The target was an H-type lectin domain-containing protein from Alphaproteobacteria.

Target sequence: MITIESHRLGMQQGSIVLFSDYQDGGAMWTGDGPRELRKLVSFPDTFIAKPMVHVALSMWDIDQKHNGRMDISAEMVTPEGFVIVFRTWGDTRVARVRADWIAMGACAHEDDWDIH

Starting minibinder sequence: SLEEERELLENLYILLDAAADAVAEADRDHRKHIVRTMGKMMKRQGMPDEELHRGLRRLQALADAGASAEELQAAIQEMKDRVEELLPEVDAAS

Co-folded model of the target and the binder:
């Protein structure tokens, strides 16, 4: 459980199309086996401690003739940012995905800005 | 351990690669922010190699000076090349 003192909870969010491999002829659409894509998310405002992050697919376009295997996670979470990791494997063909993320955590308070 | 060193180097490569992609899609002000974010995240991982520290300082200076996406990507590529020089030694030992 992450605990935050009152009056210092910050929340940030974003939405990212991770790839458009049907359009671009990329490996998520044309390949097979293990495939992975990573995307750096840079927080517009830095947290003061490691935030909680949730990332999820908000849109996916896959070939219905193949198995639908998609895995998304947030890795290397820091106060400054994190890395979205999308994975697929086997015969899965993914044309395009969009991910949405939310970050929540301790942020600077007005009283803290004049400490130094 | 060799496994911890490999994981460190792989994480540094991941951050550099992701930053190179991000700067290609960003405007000038966002490129500065991306480089600073990547740099802080790399420092949290640990960078025992002095060439990587020098590379990061150079990259930050380029970003602060308003360097193009292409210039930043080239500087990032030099750092990726350094990580790749270090990885084969670890892989050969495993």
């Amino acid at each position: 459980m992450i605990t935050i003192e009152s009056h210092r909870l910050g929340m940030q969010q974003g939405s990212i199309v991770l790839f458009s491999d049907y359009q671009d002829g990329g490996a998520m659409w044309t390949g097979d086996g293990p495939r992975e894509l990573r995307k750096l998310v840079s927080f517009p405002d830095t947290f003061i401690a490691k935030p909680m992050v949730h990332v999820a697919l908000s849109m996916w376009d896959i070939d219905q003739k193949h198995n639908g295997r998609m895995d998304i996670s947030a890795e290397m979470v820091t106060p400054e940012g994190f890395v979205i990791v999308f994975r697929t494997w086997g015969d899965t063909r993914v044309a395009r995905v969009r991910a949405d993320w939310i970050a929540m955590g301790a942020c600077a308070h007005e009283d803290d800005w004049d400490i130094h | 351990s060799l496994e911890e060193e490999r994981e460190l180097l792989e994480n540094l490569y991941i951050l550099l690669d992701a930053a190179a992609d991000a700067v290609a899609e960003a405007d000038r002000d966002h490129r500065k922010h991306i480089v600073r974010t990547m740099g802080k995240m790399m420092k949290r991982q640990g960078m025992p190699d002095e060439e990587l520290h020098r590379g990061l300082r150079r990259l930050q200076a380029l970003a602060d000076a308003g360097a193009s996406a292409e210039e930043l990507q080239a500087a990032i590529q030099e750092m990726k090349d350094r990580v790749e020089e270090l990885l084969p030694e670890v892989d050969a030992a495993s």

All structures here were modeled, and every effect on binding is a prediction that no experiment has tested.

## Round 1

The binder mutations T37K, M41V and R44L were predicted to destabilize the complex strongly. In the parent's second helix, T37 had hydrogen-bonded to target S42, M41 had rested against target L40, T78, G81 and F82, and R44 had formed a salt bridge with target E80. The mutant could not be placed reliably on the target, so its contacts were unknown.

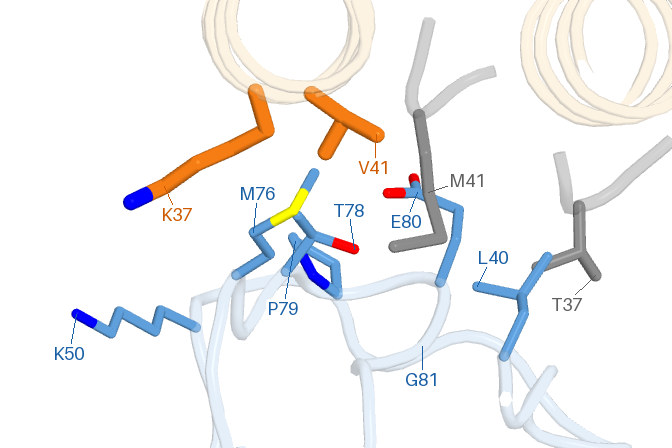
Binder M41V and T37K near target L40, T78 and E80, with old side chains gray, new ones orange and target residues blue. Dashes in these pictures mark polar contacts in a single prediction; only those that persist from model to model count as bonds in the text.

## Round 2

Introducing I14Q and L15Y into the starting design brought a large predicted destabilization. Both original residues, on the first helix, had touched target M76, and I14 also met target R38. No trustworthy arrangement emerged for the mutant, but a polar glutamine and a bulky tyrosine may have fitted poorly beside the nonpolar methionine.

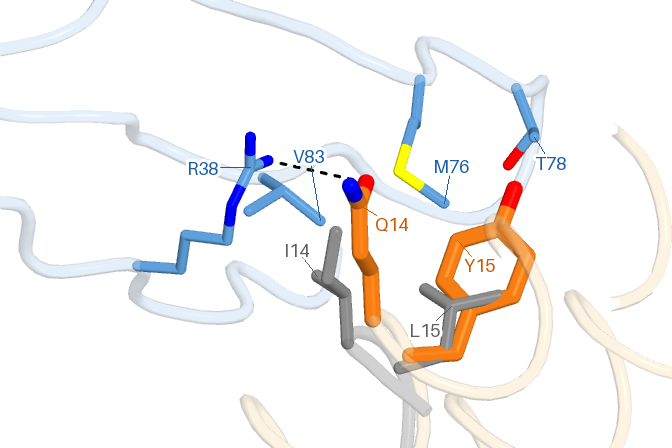
Binder I14Q and L15Y beside target R38, M76, T78 and V83.

## Round 3

Together, A18S, E25R and R44V were predicted to destabilize the complex greatly. Binder A18 had lain against target L40, E25 near target K39, and R44 along target T78, P79 and E80. Charge repulsion near the lysine and loss of the salt bridge were plausible causes, although the mutant's placement was too uncertain to tell.

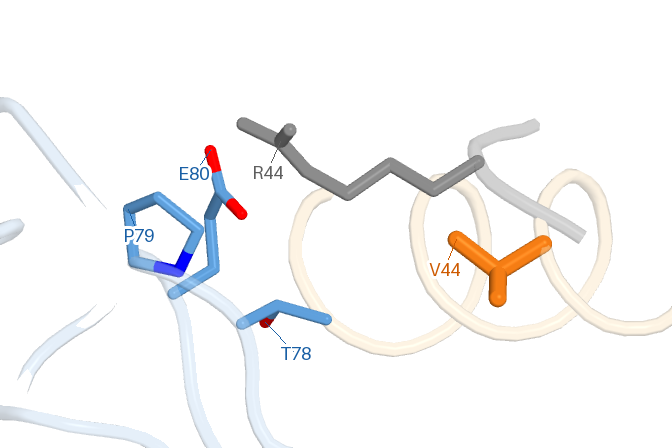
Binder R44V with target T78, P79 and E80.

## Round 4

With A19W and T37N, the complex was predicted to be less stable. Binder W19, like the alanine, only grazed target L40. N37 kept the hydrogen bond to target S42 and added others to the target backbone at F43 and E80. These contacts did not explain the decline, a reminder that extra hydrogen bonds need not improve a design.

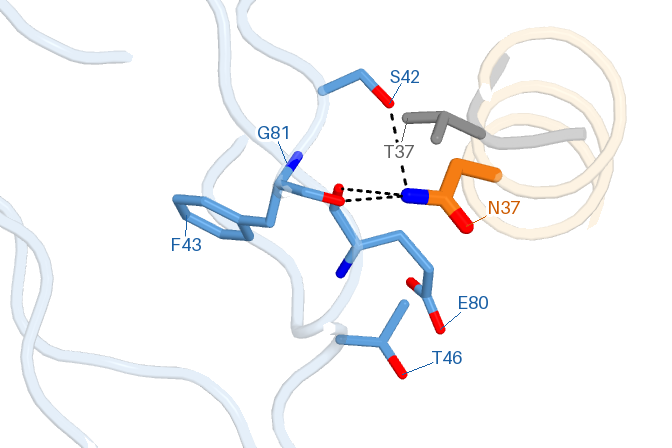
Binder T37N among target S42, F43 and E80.

## Round 5

A large predicted destabilization followed A19I, E25Y, H33Y and Q45I. Binder H33 had hydrogen-bonded to target S42 and the backbone of target F43, while the other three residues scarcely reached the target. Without a dependable model of the new complex, the loss could not be traced to one mutation.

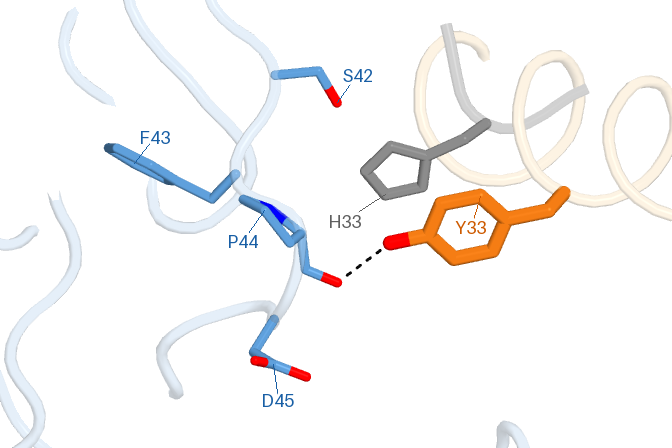
Binder H33Y next to target S42, F43, P44 and D45.

## Round 6

The pair E3P and M41R was predicted to destabilize the complex severely. Binder E3 had made no lasting target contact, whereas M41 had nestled among target L40, T78, G81 and F82. The mutant's position was unresolved. Burying a charge in that site would probably be costly, though proline might also have disturbed the first helix.

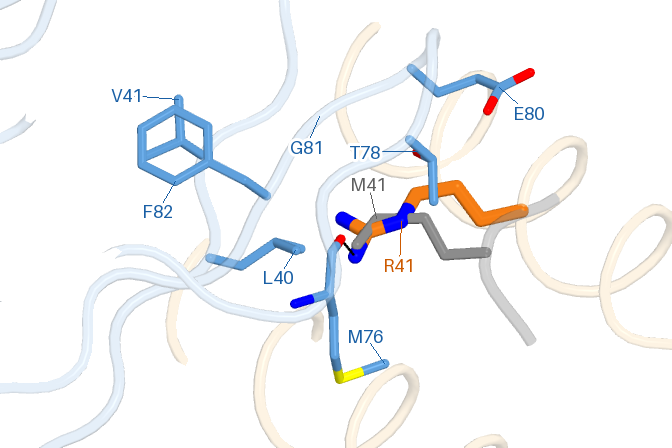
Binder M41R amid target L40, T78, G81 and F82.

## Round 7

The mutations K40R, R44Y and Q45L were predicted to stabilize the complex, and this design replaced the starting one as the parent. Binder R40 stayed against target E80, and Y44 lay on target T78 and P79 without the former salt bridge. Where Q45 had only brushed target M76, L45 packed against both M76 and T78. Better nonpolar coverage of this loop may have outweighed the losses, which included binder L15's contact with target M76 and binder H33's bond to the target backbone.

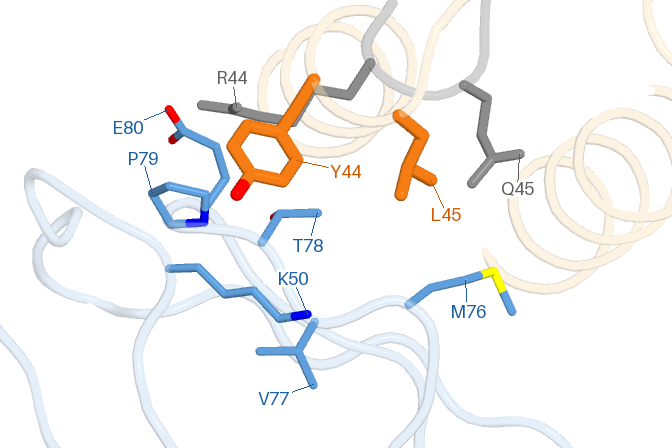
Binder R44Y and Q45L along target M76, T78, P79 and E80.

## Round 8

Combining R36Q with the reversion Y44R was predicted to destabilize the complex sharply. Binder position 36 had no steady target contact before or after. R44 regained its salt bridge with target E80, but binder H33 lost its bond to target S42, and binder L45 lost target T78. This suggested that tyrosine suited the loop better than a charge pair did, although the reversion was not tested alone.

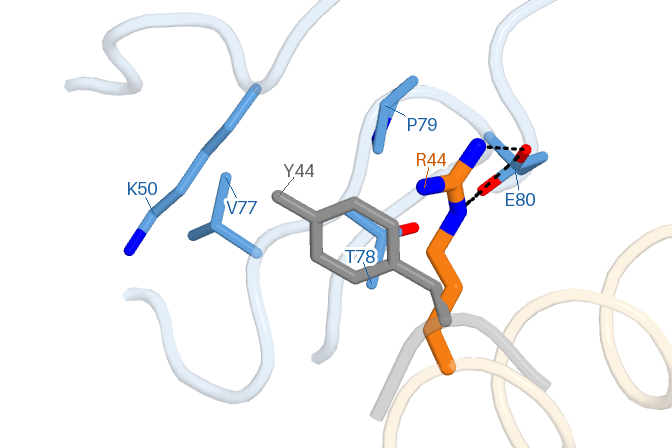
Binder Y44R facing target T78, P79 and E80.

## Round 9

Predicted stability was essentially unchanged by A18V and L45E, so the parent was kept. Binder V18 reached target R38 and V83 as well as L40, which alanine had already touched. E45 largely gave up leucine's packing against target M76 and T78. A gain at one site may have canceled a loss at the other.

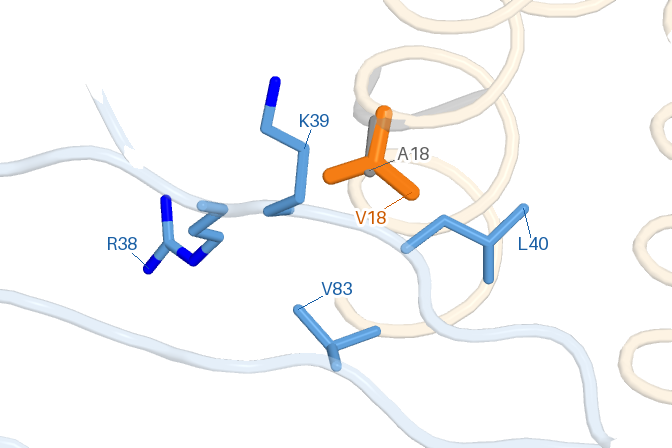
Binder A18V with target R38, K39, L40 and V83.

## Round 10

R40Y and L45H left the complex about as stable in prediction, and neither was carried forward. Binder Y40 extended its contacts from target E80 to T78 and P79. H45 retained leucine's partners and hydrogen-bonded to the backbone of target M76, while binder L15 and M41 replaced I14 against that methionine. Both mutated positions appeared to tolerate other side chains that covered the loop.

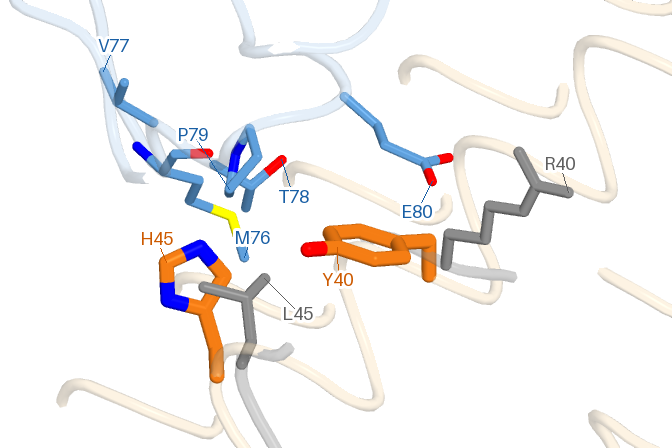
Binder L45H and R40Y beside target M76, T78, P79 and E80.

## Round 11

The set H33N, I34L and Y44S was predicted to destabilize the complex markedly. Binder N33 lost the hydrogen bond to target S42, and position 34 remained marginal. S44 hydrogen-bonded to target E80 but no longer covered P79, and binder M41 lost target T78. Serine was perhaps too small to replace an aromatic ring lying on proline.

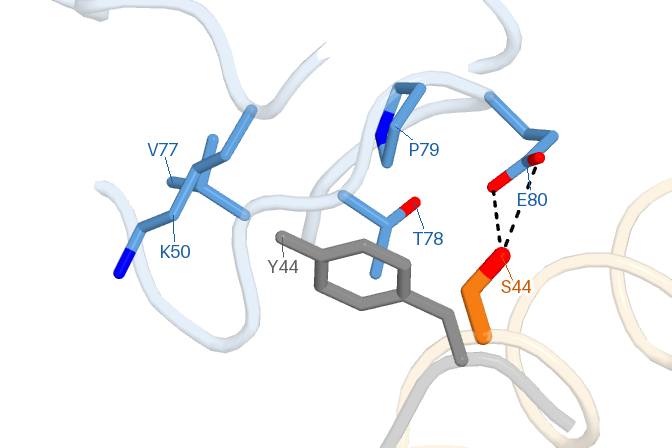
Binder Y44S near target T78, P79 and E80.

## Round 12

For N11W, A18L and Y44L, the prediction was a far less stable complex. Binder W11 added contact with target R38, but L18 left target L40 for R38 and V83, and L44 lost target P79. A salt bridge between binder E25 and target K39 also disappeared. The larger residues on the first helix may have shifted the binder across the site.

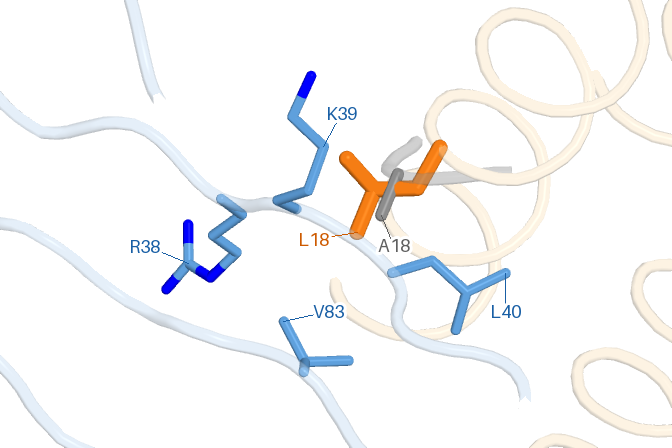
Binder A18L beside target R38, K39, L40 and V83.

## Round 13

E7R and A18V were predicted to stabilize the complex, and both passed into the new parent. Binder position 7 made no persistent target contact in either form. V18 again added target R38 and V83 while keeping L40, this time with binder L45 intact. Valine's compact fit against these strands was the likelier explanation, though a contribution from R7 could not be excluded.

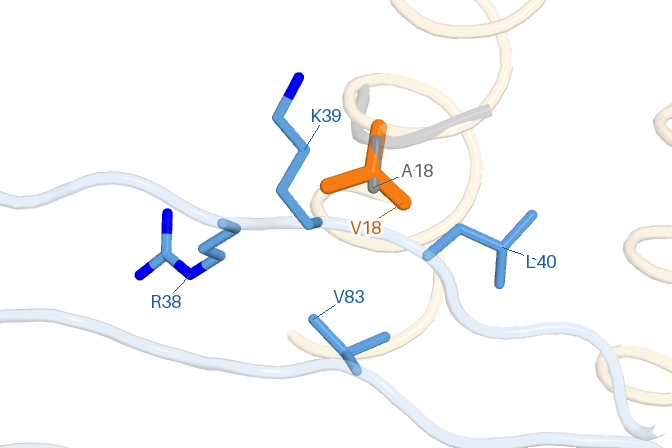
Binder A18V among target R38, K39, L40 and V83.

## Round 14

The combination H33K, M38A, H53A and E78I was predicted to stabilize the complex and became the parent. Binder K33 gave up histidine's hydrogen bond and only skimmed target S42, F43 and P44. Binder positions 38, 53 and 78 had no regular target contact before or after, so the contacts left the gain unexplained.

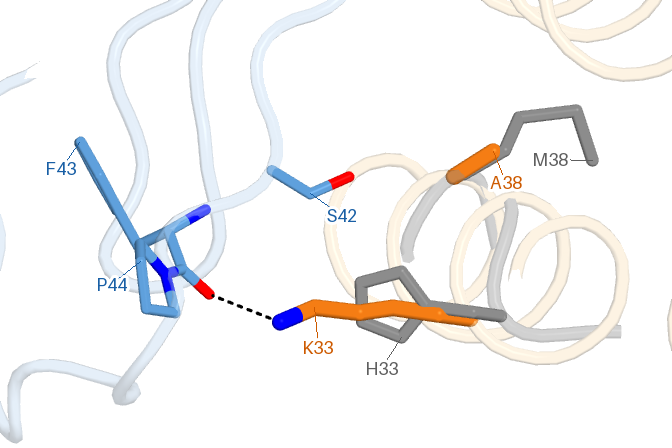
Binder H33K and M38A, shown with target S42, F43 and P44.

## Round 15

N11L, I14W and V18G produced a strong predicted destabilization. In the parent, N11 and I14 had touched target M76, while V18 covered target R38, L40 and V83. The mutant had no reliable placement. Glycine would remove side-chain packing and could loosen the helix, and tryptophan may have crowded the interface.

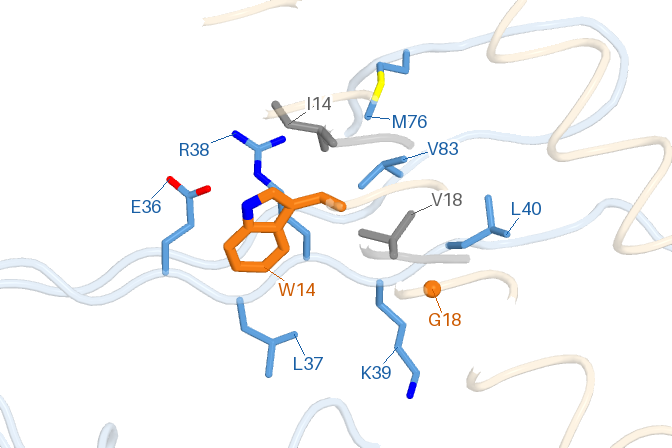
Binder I14W and V18G near target R38, L40, M76 and V83.

## Round 16

Making V18D, K33M, I34Y and M41I was predicted to destabilize the complex greatly. Binder D18 formed a salt bridge with target R38 but lost L40 and V83, and I41 no longer reached target L40. New packing of binder M33 on target S42 and binder Y34 on target L40 apparently did not compensate.

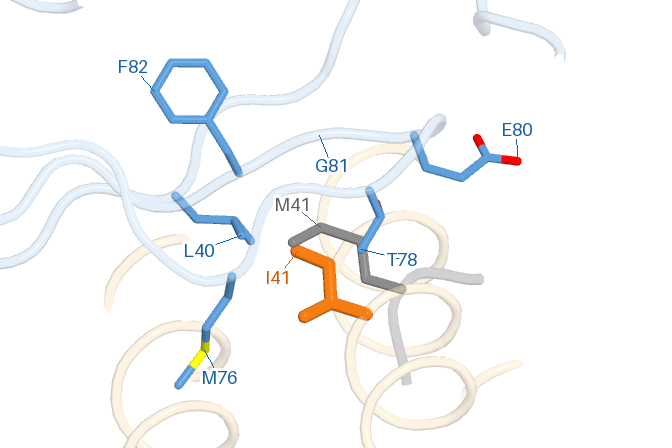
Binder M41I with target L40, T78, G81 and F82.

## The resulting design

The best design came from round 14 and carried E7R, A18V, H33K, M38A, K40R, R44Y, Q45L, H53A and E78I. Its interface was modeled with confidence, and its complex was predicted to be far more stable than the starting one.

Final sequence: SLEEERRLLENLYILLDVAADAVAEADRDHRKKIVRTAGRMMKYLGMPDEELARGLRRLQALADAGASAEELQAAIQIMKDRVEELLPEVDAAS

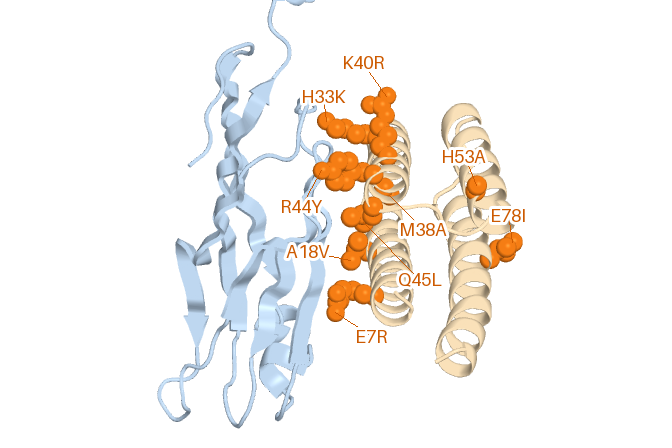
The whole final complex, with the target pale blue, the binder pale orange and side chains that differ from the start as orange spheres.

The predictions favored a binder that covered the target's M76 to E80 loop and the strands around target L40. On the binder's second helix, this meant a long, flexible methionine at 41, an aromatic tyrosine at 44 over target T78 and P79, and a residue such as leucine at 45 against target M76. On the first helix, they favored a compact nonpolar valine at 18, alongside the retained N11 and I14. Polar contacts completed the final interface: binder T37 hydrogen-bonded to target S42, and binder E25 and R40 paired with target K39 and E80, respectively.

Because mutations came in groups, these preferences were inferences. The predictions disfavored designs that replaced binder M41 with a charged or β-branched residue, removed the ring at 44, or put glycine, serine, aspartate or leucine at 18. They also argued against trading nonpolar packing for a new salt bridge or hydrogen bond.